# Side-chain chemistry at an antibody interface with 3-dehydroquinate dehydratase

The site considered here, on a bacterial 3-dehydroquinate dehydratase, mixes nonpolar side chains with acids, bases and amides across both helices and loops. An antibody Fv must cover the nonpolar surface while replacing the hydrogen bonds that polar groups lose when water is displaced. None of these binders has been made or assayed, and all structures and outcomes are computed.

Target sequence: MAKFLLLNGPNLNLLGTREPQIYGSQTLAQICDTLREQAKAHGHVLEDFQSNAEHELVERVHRASREGIDFILINPGAFTHTSIALRDALLGVAIPFIEVHLSNVHAREPFRHKSYLSDVARGVIMGLGPKGYALALDAAIHLTQKN

Starting Fv: VH: QVQLVQSGAEVKKPGSSVKVSCKASGGLLLVLTISWVRQAPGQGLEWMGWIDVFFKETNYAQKFQGRVIITADESSNTAYMELNSLKSEDTAVYYCAKIKEEFADGSDQMILVGMDIWGQGTMVTVSS VL: DIVLTQTPLSLPVSLGDQASISCRSSQSLLYSKGNNSLHWYLQKPGQSPKLLIYKASNRASGVPDRFSGSGSGTDFTLKISRVEAEDLGVYFCSQNGQNSKYTFGAGTKLELK

In silico complex, binder last:
Amino acid sequence: MAKFLLLNGPNLNLLGTREPQIYGSQTLAQICDTLREQAKAHGHVLEDFQSNAEHELVERVHRASREGIDFILINPGAFTHTSIALRDALLGVAIPFIEVHLSNVHAREPFRHKSYLSDVARGVIMGLGPKGYALALDAAIHLTQKN
Amino acid sequence: QVQLVQSGAEVKKPGSSVKVSCKASGGLLLVLTISWVRQAPGQGLEWMGWIDVFFKETNYAQKFQGRVIITADESSNTAYMELNSLKSEDTAVYYCAKIKEEFADGSDQMILVGMDIWGQGTMVTVSS
Amino acid sequence: DIVLTQTPLSLPVSLGDQASISCRSSQSLLYSKGNNSLHWYLQKPGQSPKLLIYKASNRASGVPDRFSGSGSGTDFTLKISRVEAEDLGVYFCSQNGQNSKYTFGAGTKLELK
């Protein structure tokens, strides 16, 4: 049994509220519920946390170490492109993580093309929408298994 | 890359049910939205419904509401369409298809568009 | 319930002809500027349908550039600049502009004179 932590950065709490035609208006809560079920089906536990506040994400990363979190999935939102603090927190606890983005950030504004996390992440998944979370969790489960 | 392979042809009696399978290969069913479309002999295409496997959400055509059940089994990587209370008018080729998804312009929001990968079809004949 | 009306229902052609198929929707399929929930398929005899055009004007992967889609709102057109033998079959328009539900037009059979 492994313990996973899903972190979501700013504005991801609005997901599914602005475009109701897409996926029947799936919200972040529905995504997190589905991922918890996916983890449980494989004999694991997933906890989730979302904040618009940088310090709350940093502190949640700090707590992950003492809570025995084995792997982090993180969609940092805008903090991808701005947060050295979040980068240093992730390096400091030395928990492996996968960086997740809903869209392909390289197909968007130039200021989204740089990540403070990608060079130290175990992997990056982007451009696959909400289902990218499911793929990231599947990868994290594989990477935490003995082989 | 993803391929959809359907179960074989079936002959059914009126009043019975049929369950057609659609197995994904070369990809994970979990990340797909699978649609079902039928075509009676010499006729056009008729959409029946779809399932978003990840969210476990279904959407059915009004005509089939109450008679069709679309499900997915993640462990076997297979989607299913079950049609109940069969009549001779239900004689058709039944297709599964993957719905193509795209991002809305410059956003993180996904939208559904056309059906880009189709199974080979399953002939279902309803006769006494 | 969005109805798609295709015209003509049968289109006899000679190889090398230009062909034009119309699809008219009972309601607007425009959901954002320049974006319409209208798609085109070709079904060759004995085969599964194949996606040709999505969102009115975007060619699907592997579709030759002699196929083009145009239109917005309620009126859409599929054009083939020069018909080849492999283009013969039935063309369907389809939409998903209301509650993510799909409908199809009745089809247009492209056949040799």
């Amino acid at each position: 049994m492994a313990k996973f932590l899903l972190l979501n950065g700013p504005n991801l709490n609005l997901l599914g509220t602005r475009e109701p035609q897409i996926y029947g208006s799936q919200t972040l809560a529905q995504i997190c519920d589905t991922l918890r079920e996916q983890a449980k089906a494989h004999g694991h536990v997933l906890e989730d946390f979302q904040s618009n506040a940088e310090h709350e994400l940093v502190e949640r990363v700090h707590r992950a170490s003492r809570e025995g979190i084995d792997f982090i999935l993180i969609n940092p939102g805008a903090f991808t492109h701005t947060s050295i603090a979040l980068r240093d927190a992730l390096l400091g606890v030395a928990i492996p993580f996968i960086e997740v983005h809903l869209s392909n950030v390289h197909a968007r504004e130039p200021f989204r093309h740089k990540s403070y996390l990608s060079d130290v992440a175990r992997g990056v998944i982007m451009g696959l929408g909400p289902k990218g979370y499911a793929l990231a969790l599947d990868a994290a489960i594989h990477l935490t298994q003995k082989n | 890359q993803v391929q959809l392979v359907q179960s074989g042809a079936e002959v059914k009696k009126p009043g019975s049910s049929v369950k057609v399978s659609c197995k994904a290969s070369g990809g994970l069913l979990l990340v797909l939205t699978i649609s079902w479309v039928r075509q009676a002999p010499g006729q056009g295409l008729e959409w029946m419904g779809w399932i978003d496997v990840f969210f476990k959400e279904t959407n059915y055509a009004q005509k089939f509401q109450g008679r069709v059940i679309i499900t997915a089994d993640e462990s076997s990587n297979t989607a299913y369409m079950e049609l109940n209370s069969l009549k001779s008018e239900d004689t058709a080729v039944y297709y599964c298809a993957k719905i193509k998804e795209e991002f809305a312009d410059g956003s993180d929001q996904m939208i559904l568009v056309g059906m880009d990968i189709w199974g080979q079809g399953t002939m279902v004949t309803v006769s006494s | 319930d969005i109805v798609l009306t295709q015209t003509p229902l049968s289109l006899p052609v000679s190889l090398g002809d230009q062909a034009s198929i119309s699809c008219r929707s009972s309601q607007s399929l425009l959901y954002s500027k320049g974006n319409n929930s209208l798609h085109w398929y070709l079904q060759k005899p004995g085969q599964s349908p194949k996606l040709l055009i999505y969102k009115a004007s975007n060619r699907a992967s592997g579709v030759p550039d002699r196929f083009s889609g145009s239109g917005s709102g309620t009126d859409f057109t599929l054009k083939i600049s020069r018909v080849e033998a492999e283009d013969l079959g039935v063309y369907f328009c389809s939409q998903n502009g209301q509650n993510s539900k799909y409908t199809f037009g009745a089809g247009t059979k492209l056949e040799l004179k």

Numbering is sequential along each chain. Binder residues are marked heavy or light, and all others belong to the target. Each step modifies the best design so far, called the incumbent.

At the outset, heavy Val31, Thr33, Asp52 and Glu101 converge on the target's Lys131. Heavy Phe54 and Phe55 lie against the helices, while CDR-H3 reaches across the loops.

## CDR-H2 and CDR-H3 across the helices and loops

Step 1 combines heavy p.Asp105Glu and p.Met110Val. Heavy Asp105 has no steady contact, and heavy Met110 rests on Tyr23 and Gly129. The change is predicted to help binding, and both replacements are carried forward. Heavy Glu105 merely grazes Ala107, and heavy Val110 retains Tyr23. The pose shifts, bringing heavy Trp50 and Asp52 onto Tyr23, although heavy Thr33 loses its hydrogen bond to Lys131. Fuller engagement of the tyrosine may explain the gain, but neither replacement can be credited alone.

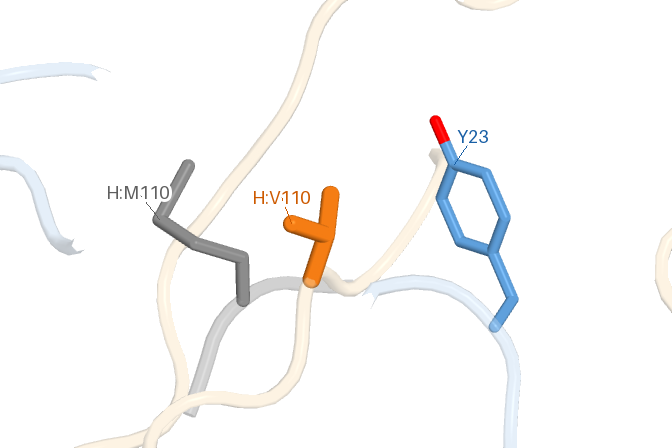
Heavy p.Met110Val beside Tyr23, with the old binder laid onto the new pose; in close-ups the old side chain is gray, the new one orange and the target's residues blue. Dashes in these pictures mark polar contacts in a single prediction; the discussion ignores those that don't recur across predictions.

Step 2 introduces heavy p.Phe54Gln, removing a ring that contacts Ile31, Thr34, Pro130, Lys131 and Ala134. The variant's modelled grip is much tighter than before, and it becomes the incumbent. The glutamine hydrogen-bonds to Thr34 and still lies against Lys131. In the shifted pose, heavy Phe55 picks up Ile31 and Thr34, and heavy Thr33 regains its bond to Lys131. An amide probably suits this spot because it satisfies the threonine hydroxyl while leaving the nonpolar surface to the neighbouring ring.

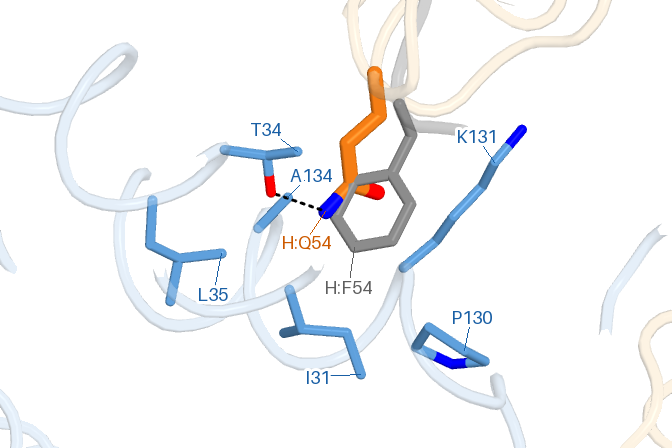
Heavy p.Phe54Gln with the target's Ile31, Thr34, Leu35, Pro130, Lys131 and Ala134.

Step 3 pairs heavy p.Asp52Trp with p.Phe103Ser. The aspartate bonds to Tyr23 and forms a salt bridge with Lys131, while the phenylalanine covers Leu102, Ser103, Gly129 and Pro130. Frankly, the mutant looks like a long stride backward in predicted binding. The tryptophan settles on Gly24 and Gln26, and the serine bonds to the Gly127 backbone. Heavy Thr33 also releases Lys131. Stripping partners from the lysine and uncovering nonpolar surface could both be costly.

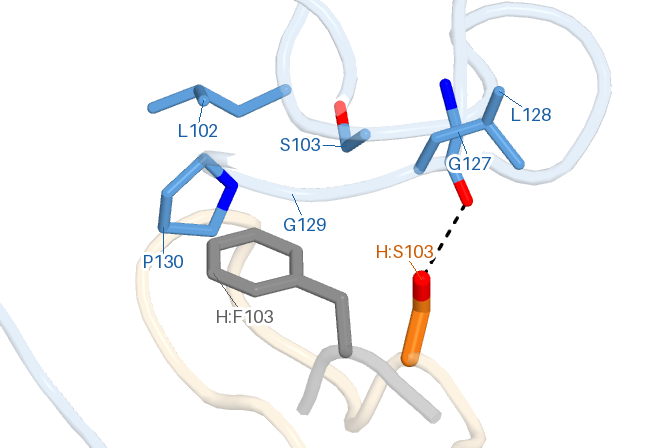
Heavy p.Phe103Ser with the target's Leu102, Ser103 and Gly127 through Pro130.

Step 4 makes heavy p.Asp108Pro, at a residue that now touches Leu15 and pairs with Arg18. This binder is predicted to underperform the incumbent by a wide margin. Proline contacts Leu15 and Leu102 but offers Arg18 no charge, and a salt bridge between heavy Glu105 and Arg108 also disappears. Nonpolar contact seems a poor exchange for these ion pairs, and proline may additionally constrain the loop.

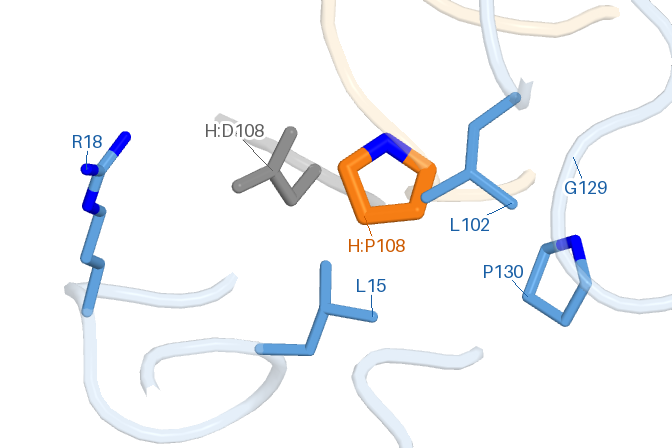
Heavy p.Asp108Pro with the target's Leu15, Arg18, Leu102, Gly129 and Pro130.

Step 5, heavy p.Leu112Phe, enlarges a side chain resting on Tyr23. The change is expected to hurt binding severely. The new residue leaves Tyr23, lies against Gly24 and forms a backbone hydrogen bond with Ile22. The pose moves, and heavy Leu28, Leu30 and Gln54 lose contacts on the helices. The ring may be too bulky for the leucine's place, displacing the binder as a whole.

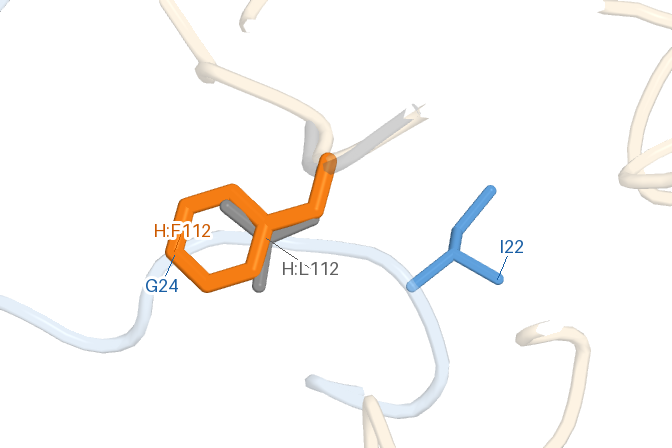
Heavy p.Leu112Phe near the target's Ile22 and Gly24, with the old binder laid onto the new pose.

## CDR-H1 and the margins of the site

Step 6 brings in heavy p.Thr33Tyr where the threonine hydrogen-bonds to Lys131. The variant's predicted hold is far looser than before. No reliable pose emerges, so its contacts cannot be read. Tyrosine keeps a hydroxyl but places it much farther from the backbone, which plausibly crowds the groups around the lysine.

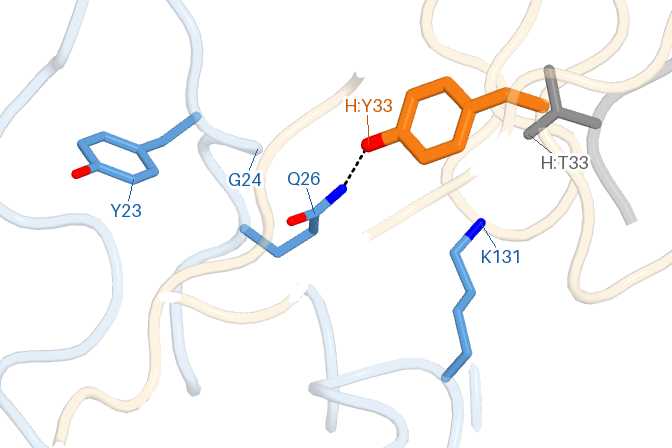
Heavy p.Thr33Tyr with the target's Tyr23, Gly24, Gln26 and Lys131.

Step 7, heavy p.Gln109Asn, shortens a side chain that only brushes Glu19 and the stretch from Ile22 to Ser25. In the prediction, the mutant looks like a major setback. Asparagine settles on Tyr23, while heavy Glu105 loses Arg108 and heavy Phe103 loses Pro130. The local contacts do not explain so large an effect, though the shorter residue may reposition CDR-H3.

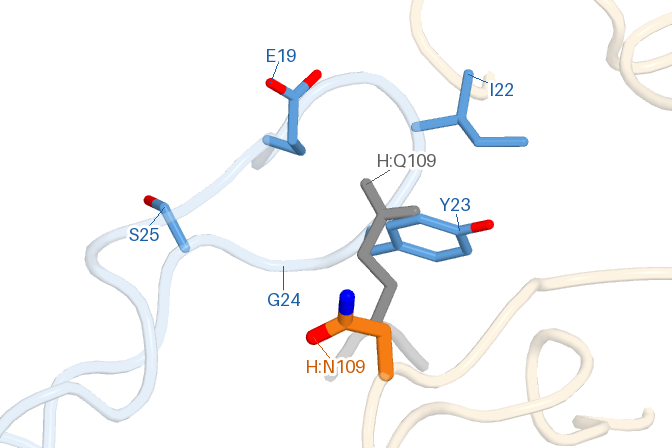
Heavy p.Gln109Asn with the target's Glu19 and Ile22 through Ser25.

Step 8 applies heavy p.Leu30Tyr to a residue lying against Gln38. The resulting binder falls far short of the incumbent in computed affinity. The tyrosine scarcely reaches Ala134, and the pose shifts, separating heavy Leu28 from Asp138 and heavy Phe103 from Pro130. A large, rigid ring apparently fits this helical surface less well than leucine.

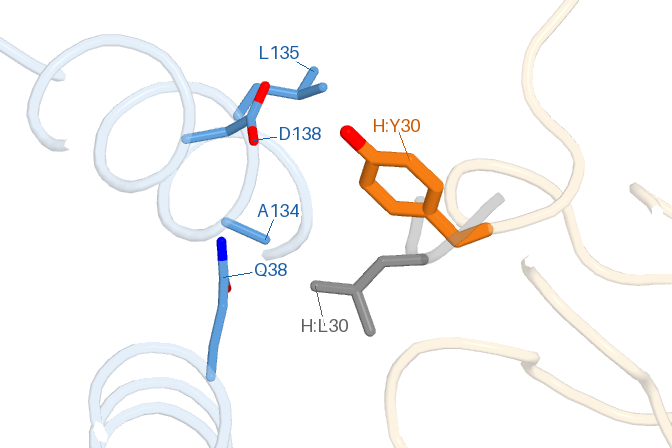
Heavy p.Leu30Tyr with the target's Gln38, Ala134, Leu135 and Asp138.

Step 9 joins heavy p.Leu28Tyr with light p.Ser100Asn. The leucine contacts Asp138, and the serine makes glancing contact with Tyr23. The change is predicted to harm binding greatly, and the complex cannot be modelled with confidence. Both side chains grow, so crowding is conceivable, but no contacts are available to identify the cause.

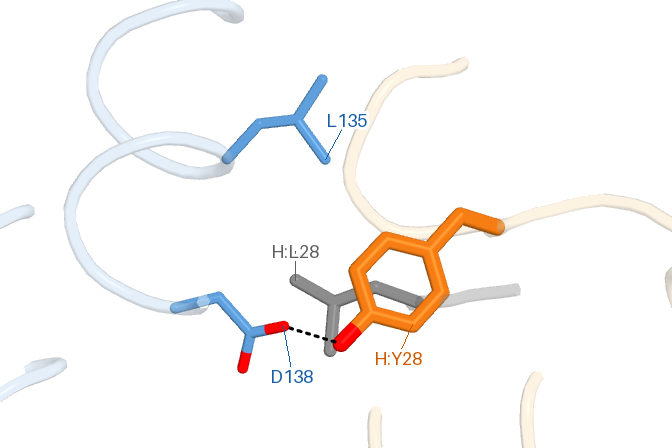
Heavy p.Leu28Tyr with the target's Leu135 and Asp138.

## CDR-H3 and its neighbours among the charged residues

Step 10 combines heavy p.Glu105Ala and p.Val110Gln. In the incumbent, the glutamate bonds to Ser103 and pairs with Arg108, while the valine touches Pro130 and shares a backbone hydrogen bond with Gly24. The variant's expected grip is much weaker. Alanine makes no lasting contact, glutamine retains only Pro130, and heavy Asp52 loses its salt bridge to Lys131. The missing polar interactions are a likely cause, though the blame cannot be divided between the replacements.

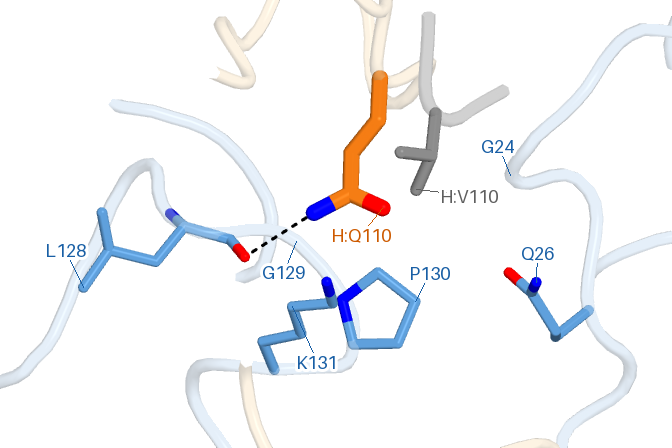
Heavy p.Val110Gln with the target's Gly24, Gln26 and Leu128 through Lys131.

Step 11 introduces heavy p.Ser107Thr and p.Gln109Arg. The serine barely reaches Arg18, and the glutamine skims Glu19 and Ile22 through Ser25. The mutant looks like an improvement in predicted binding and becomes the incumbent, with both replacements retained. Threonine remains peripheral, near Arg18 and Glu19, whereas arginine forms a salt bridge with Glu19 and lies along Ile22 and Gly24. Its reach and positive charge offer a plausible explanation, although the two replacements are not tried separately.

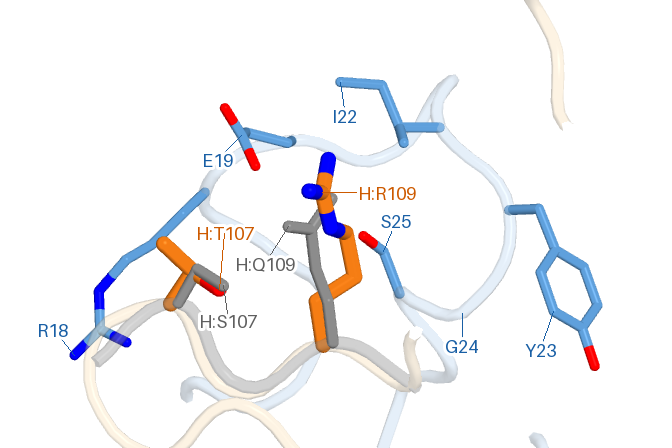
Heavy p.Gln109Arg and p.Ser107Thr with the target's Arg18, Glu19 and Ile22 through Ser25.

Step 12 makes heavy p.Phe103Glu and p.Arg109Tyr. The phenylalanine covers Leu102, Gly129 and Pro130, and the arginine holds Glu19, Ile22 and Gly24. This binder is predicted to underperform the incumbent. Glutamate moves to Ser103 and Asn104, bonding to the latter's backbone, while tyrosine contacts Glu19, Tyr23 and Gly24. The pose shifts, and heavy Trp50 and Asp52 lose Tyr23. The new contacts probably fail to repay the lost ion pair and nonpolar cover.

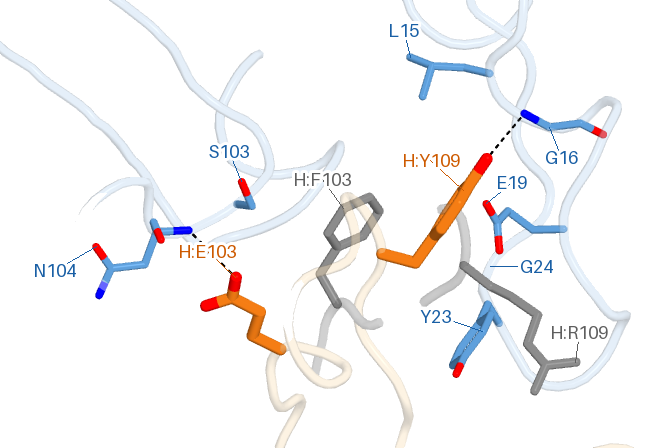
Heavy p.Arg109Tyr and p.Phe103Glu with the target's Leu15, Gly16, Glu19, Tyr23, Gly24, Ser103 and Asn104.

Step 13 pairs heavy p.Phe55Ile with p.Phe103Tyr. The first ring spans Gln26, Gln30, Ile31, Thr34 and Pro130, and the second lies on Leu102, Gly129 and Pro130. The change is computed to damage binding badly, leaving no trustworthy pose. Isoleucine may cover too little surface, or the added hydroxyl may lack room, but these possibilities cannot be distinguished.

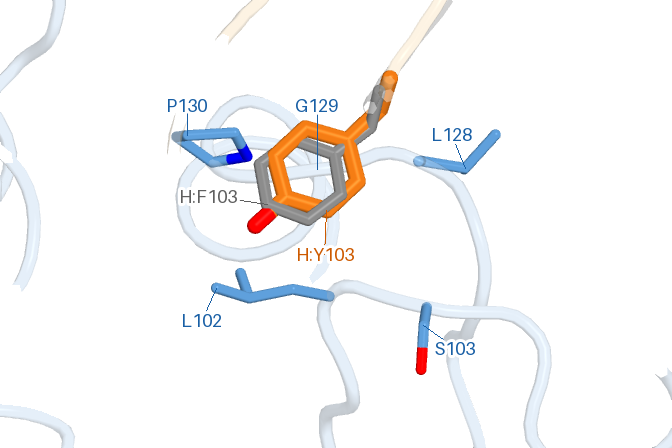
Heavy p.Phe103Tyr with the target's Leu102, Ser103, Leu128, Gly129 and Pro130.

Step 14 combines heavy p.Phe55Met and p.Arg109Ser, altering the same broad contact from Gln26 to Pro130 and the residue paired with Glu19. The variant's modelled grip is far looser than before. Methionine keeps Gln26, Gln30 and Thr34 but misses Ile31 and Pro130, and serine only skims Glu19, Gly24 and Ser25. Heavy Asp52 also loses its salt bridge to Lys131. Reduced packing and lost charge pairing may both contribute.

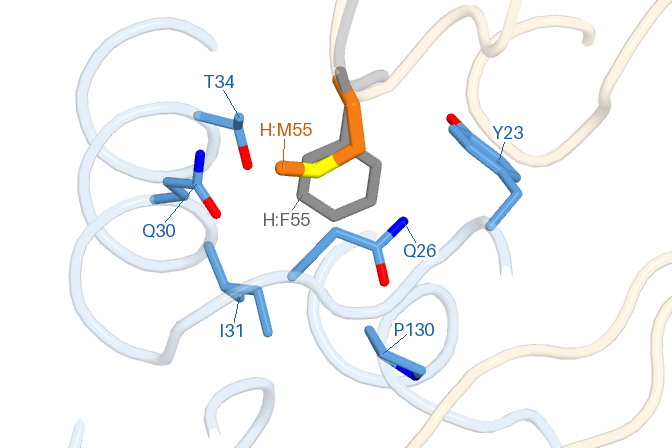
Heavy p.Phe55Met with the target's Tyr23, Gln26, Gln30, Ile31, Thr34 and Pro130.

Step 15 introduces heavy p.Glu101Asp with p.Leu112Phe. The glutamate lies against Lys131 and forms a salt bridge with it, while the leucine rests on Tyr23. By prediction, the mutant looks like a serious regression, and its placement is uncertain. Aspartate may be too short to reach the lysine, but the phenylalanine already fares poorly alone in step 5 and could account for the result.

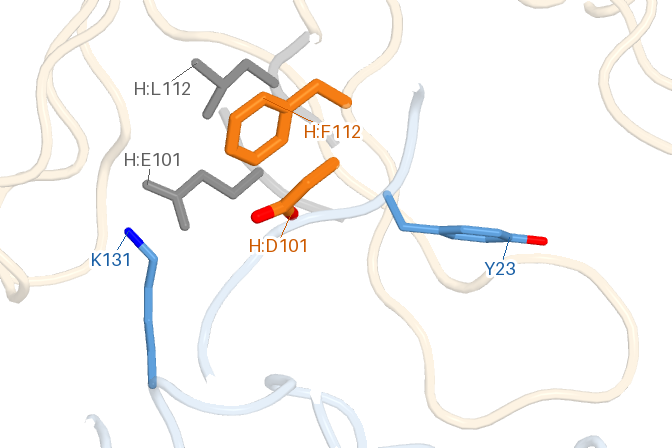
Heavy p.Glu101Asp and p.Leu112Phe with the target's Tyr23 and Lys131.

Step 16 makes heavy p.Glu101Gly and p.Thr107Asp, replacing that same partner of Lys131 and a residue that grazes Arg18 and Glu19. This binder is expected to trail the incumbent by far, and no dependable pose is obtained. Glycine removes a charge and loosens the backbone, while aspartate could repel Glu19. Either might be responsible.

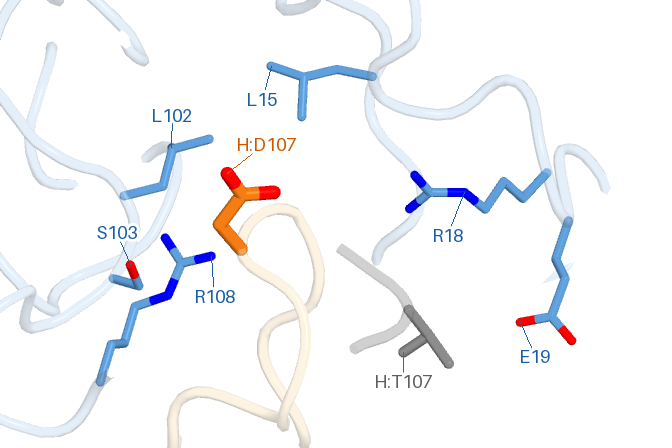
Heavy p.Thr107Asp near the target's Leu15, Arg18, Glu19, Leu102, Ser103 and Arg108, with the variant laid onto the earlier design's pose.

## The interface as a whole

The best design is that of step 11, carrying heavy p.Phe54Gln, p.Asp105Glu, p.Ser107Thr, p.Gln109Arg and p.Met110Val with an unchanged light chain. It is predicted to bind far better than the starting Fv, through a confidently modelled interface.

Its sequence: VH: QVQLVQSGAEVKKPGSSVKVSCKASGGLLLVLTISWVRQAPGQGLEWMGWIDVQFKETNYAQKFQGRVIITADESSNTAYMELNSLKSEDTAVYYCAKIKEEFAEGTDRVILVGMDIWGQGTMVTVSS VL: DIVLTQTPLSLPVSLGDQASISCRSSQSLLYSKGNNSLHWYLQKPGQSPKLLIYKASNRASGVPDRFSGSGSGTDFTLKISRVEAEDLGVYFCSQNGQNSKYTFGAGTKLELK

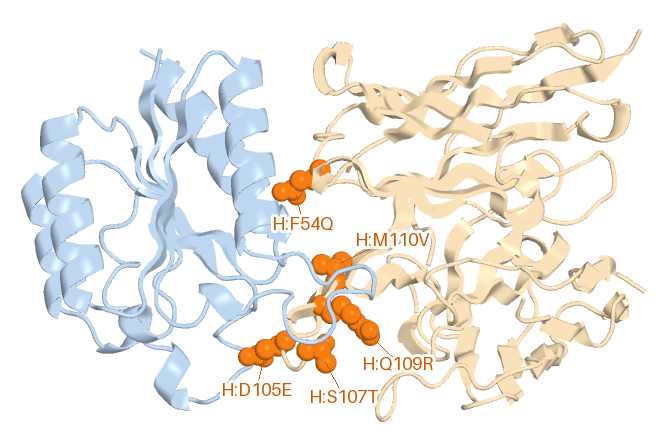
The whole final complex, with the target pale blue, the binder pale orange and the side chains that differ from the start shown as orange spheres.

The predictions favor a binder that surrounds the target's Lys131 with acids at heavy 52 and 101, a small hydroxyl side chain at heavy 33 and the backbone of heavy Val31. They favor complementary charges elsewhere too: heavy Glu105 for Arg108, heavy Asp108 for Arg18 and heavy Arg109 for Glu19. Beside Thr34, an amide at heavy 54 is strongly preferred to an aromatic ring.

The favored nonpolar contacts come from phenylalanines at heavy 55 and 103, which both meet Pro130, from heavy Val110 beside Gly24, and from heavy Trp50 and Leu112 on Tyr23. The evidence for heavy 52, 55, 101, 103, 105 and 110 comes from paired replacements and is correspondingly less certain. The predictions disfavor aromatic enlargement at heavy 30, 33 and 112, proline at heavy 108, short side chains at heavy 109, and in general the surrender of an ion pair for additional packing.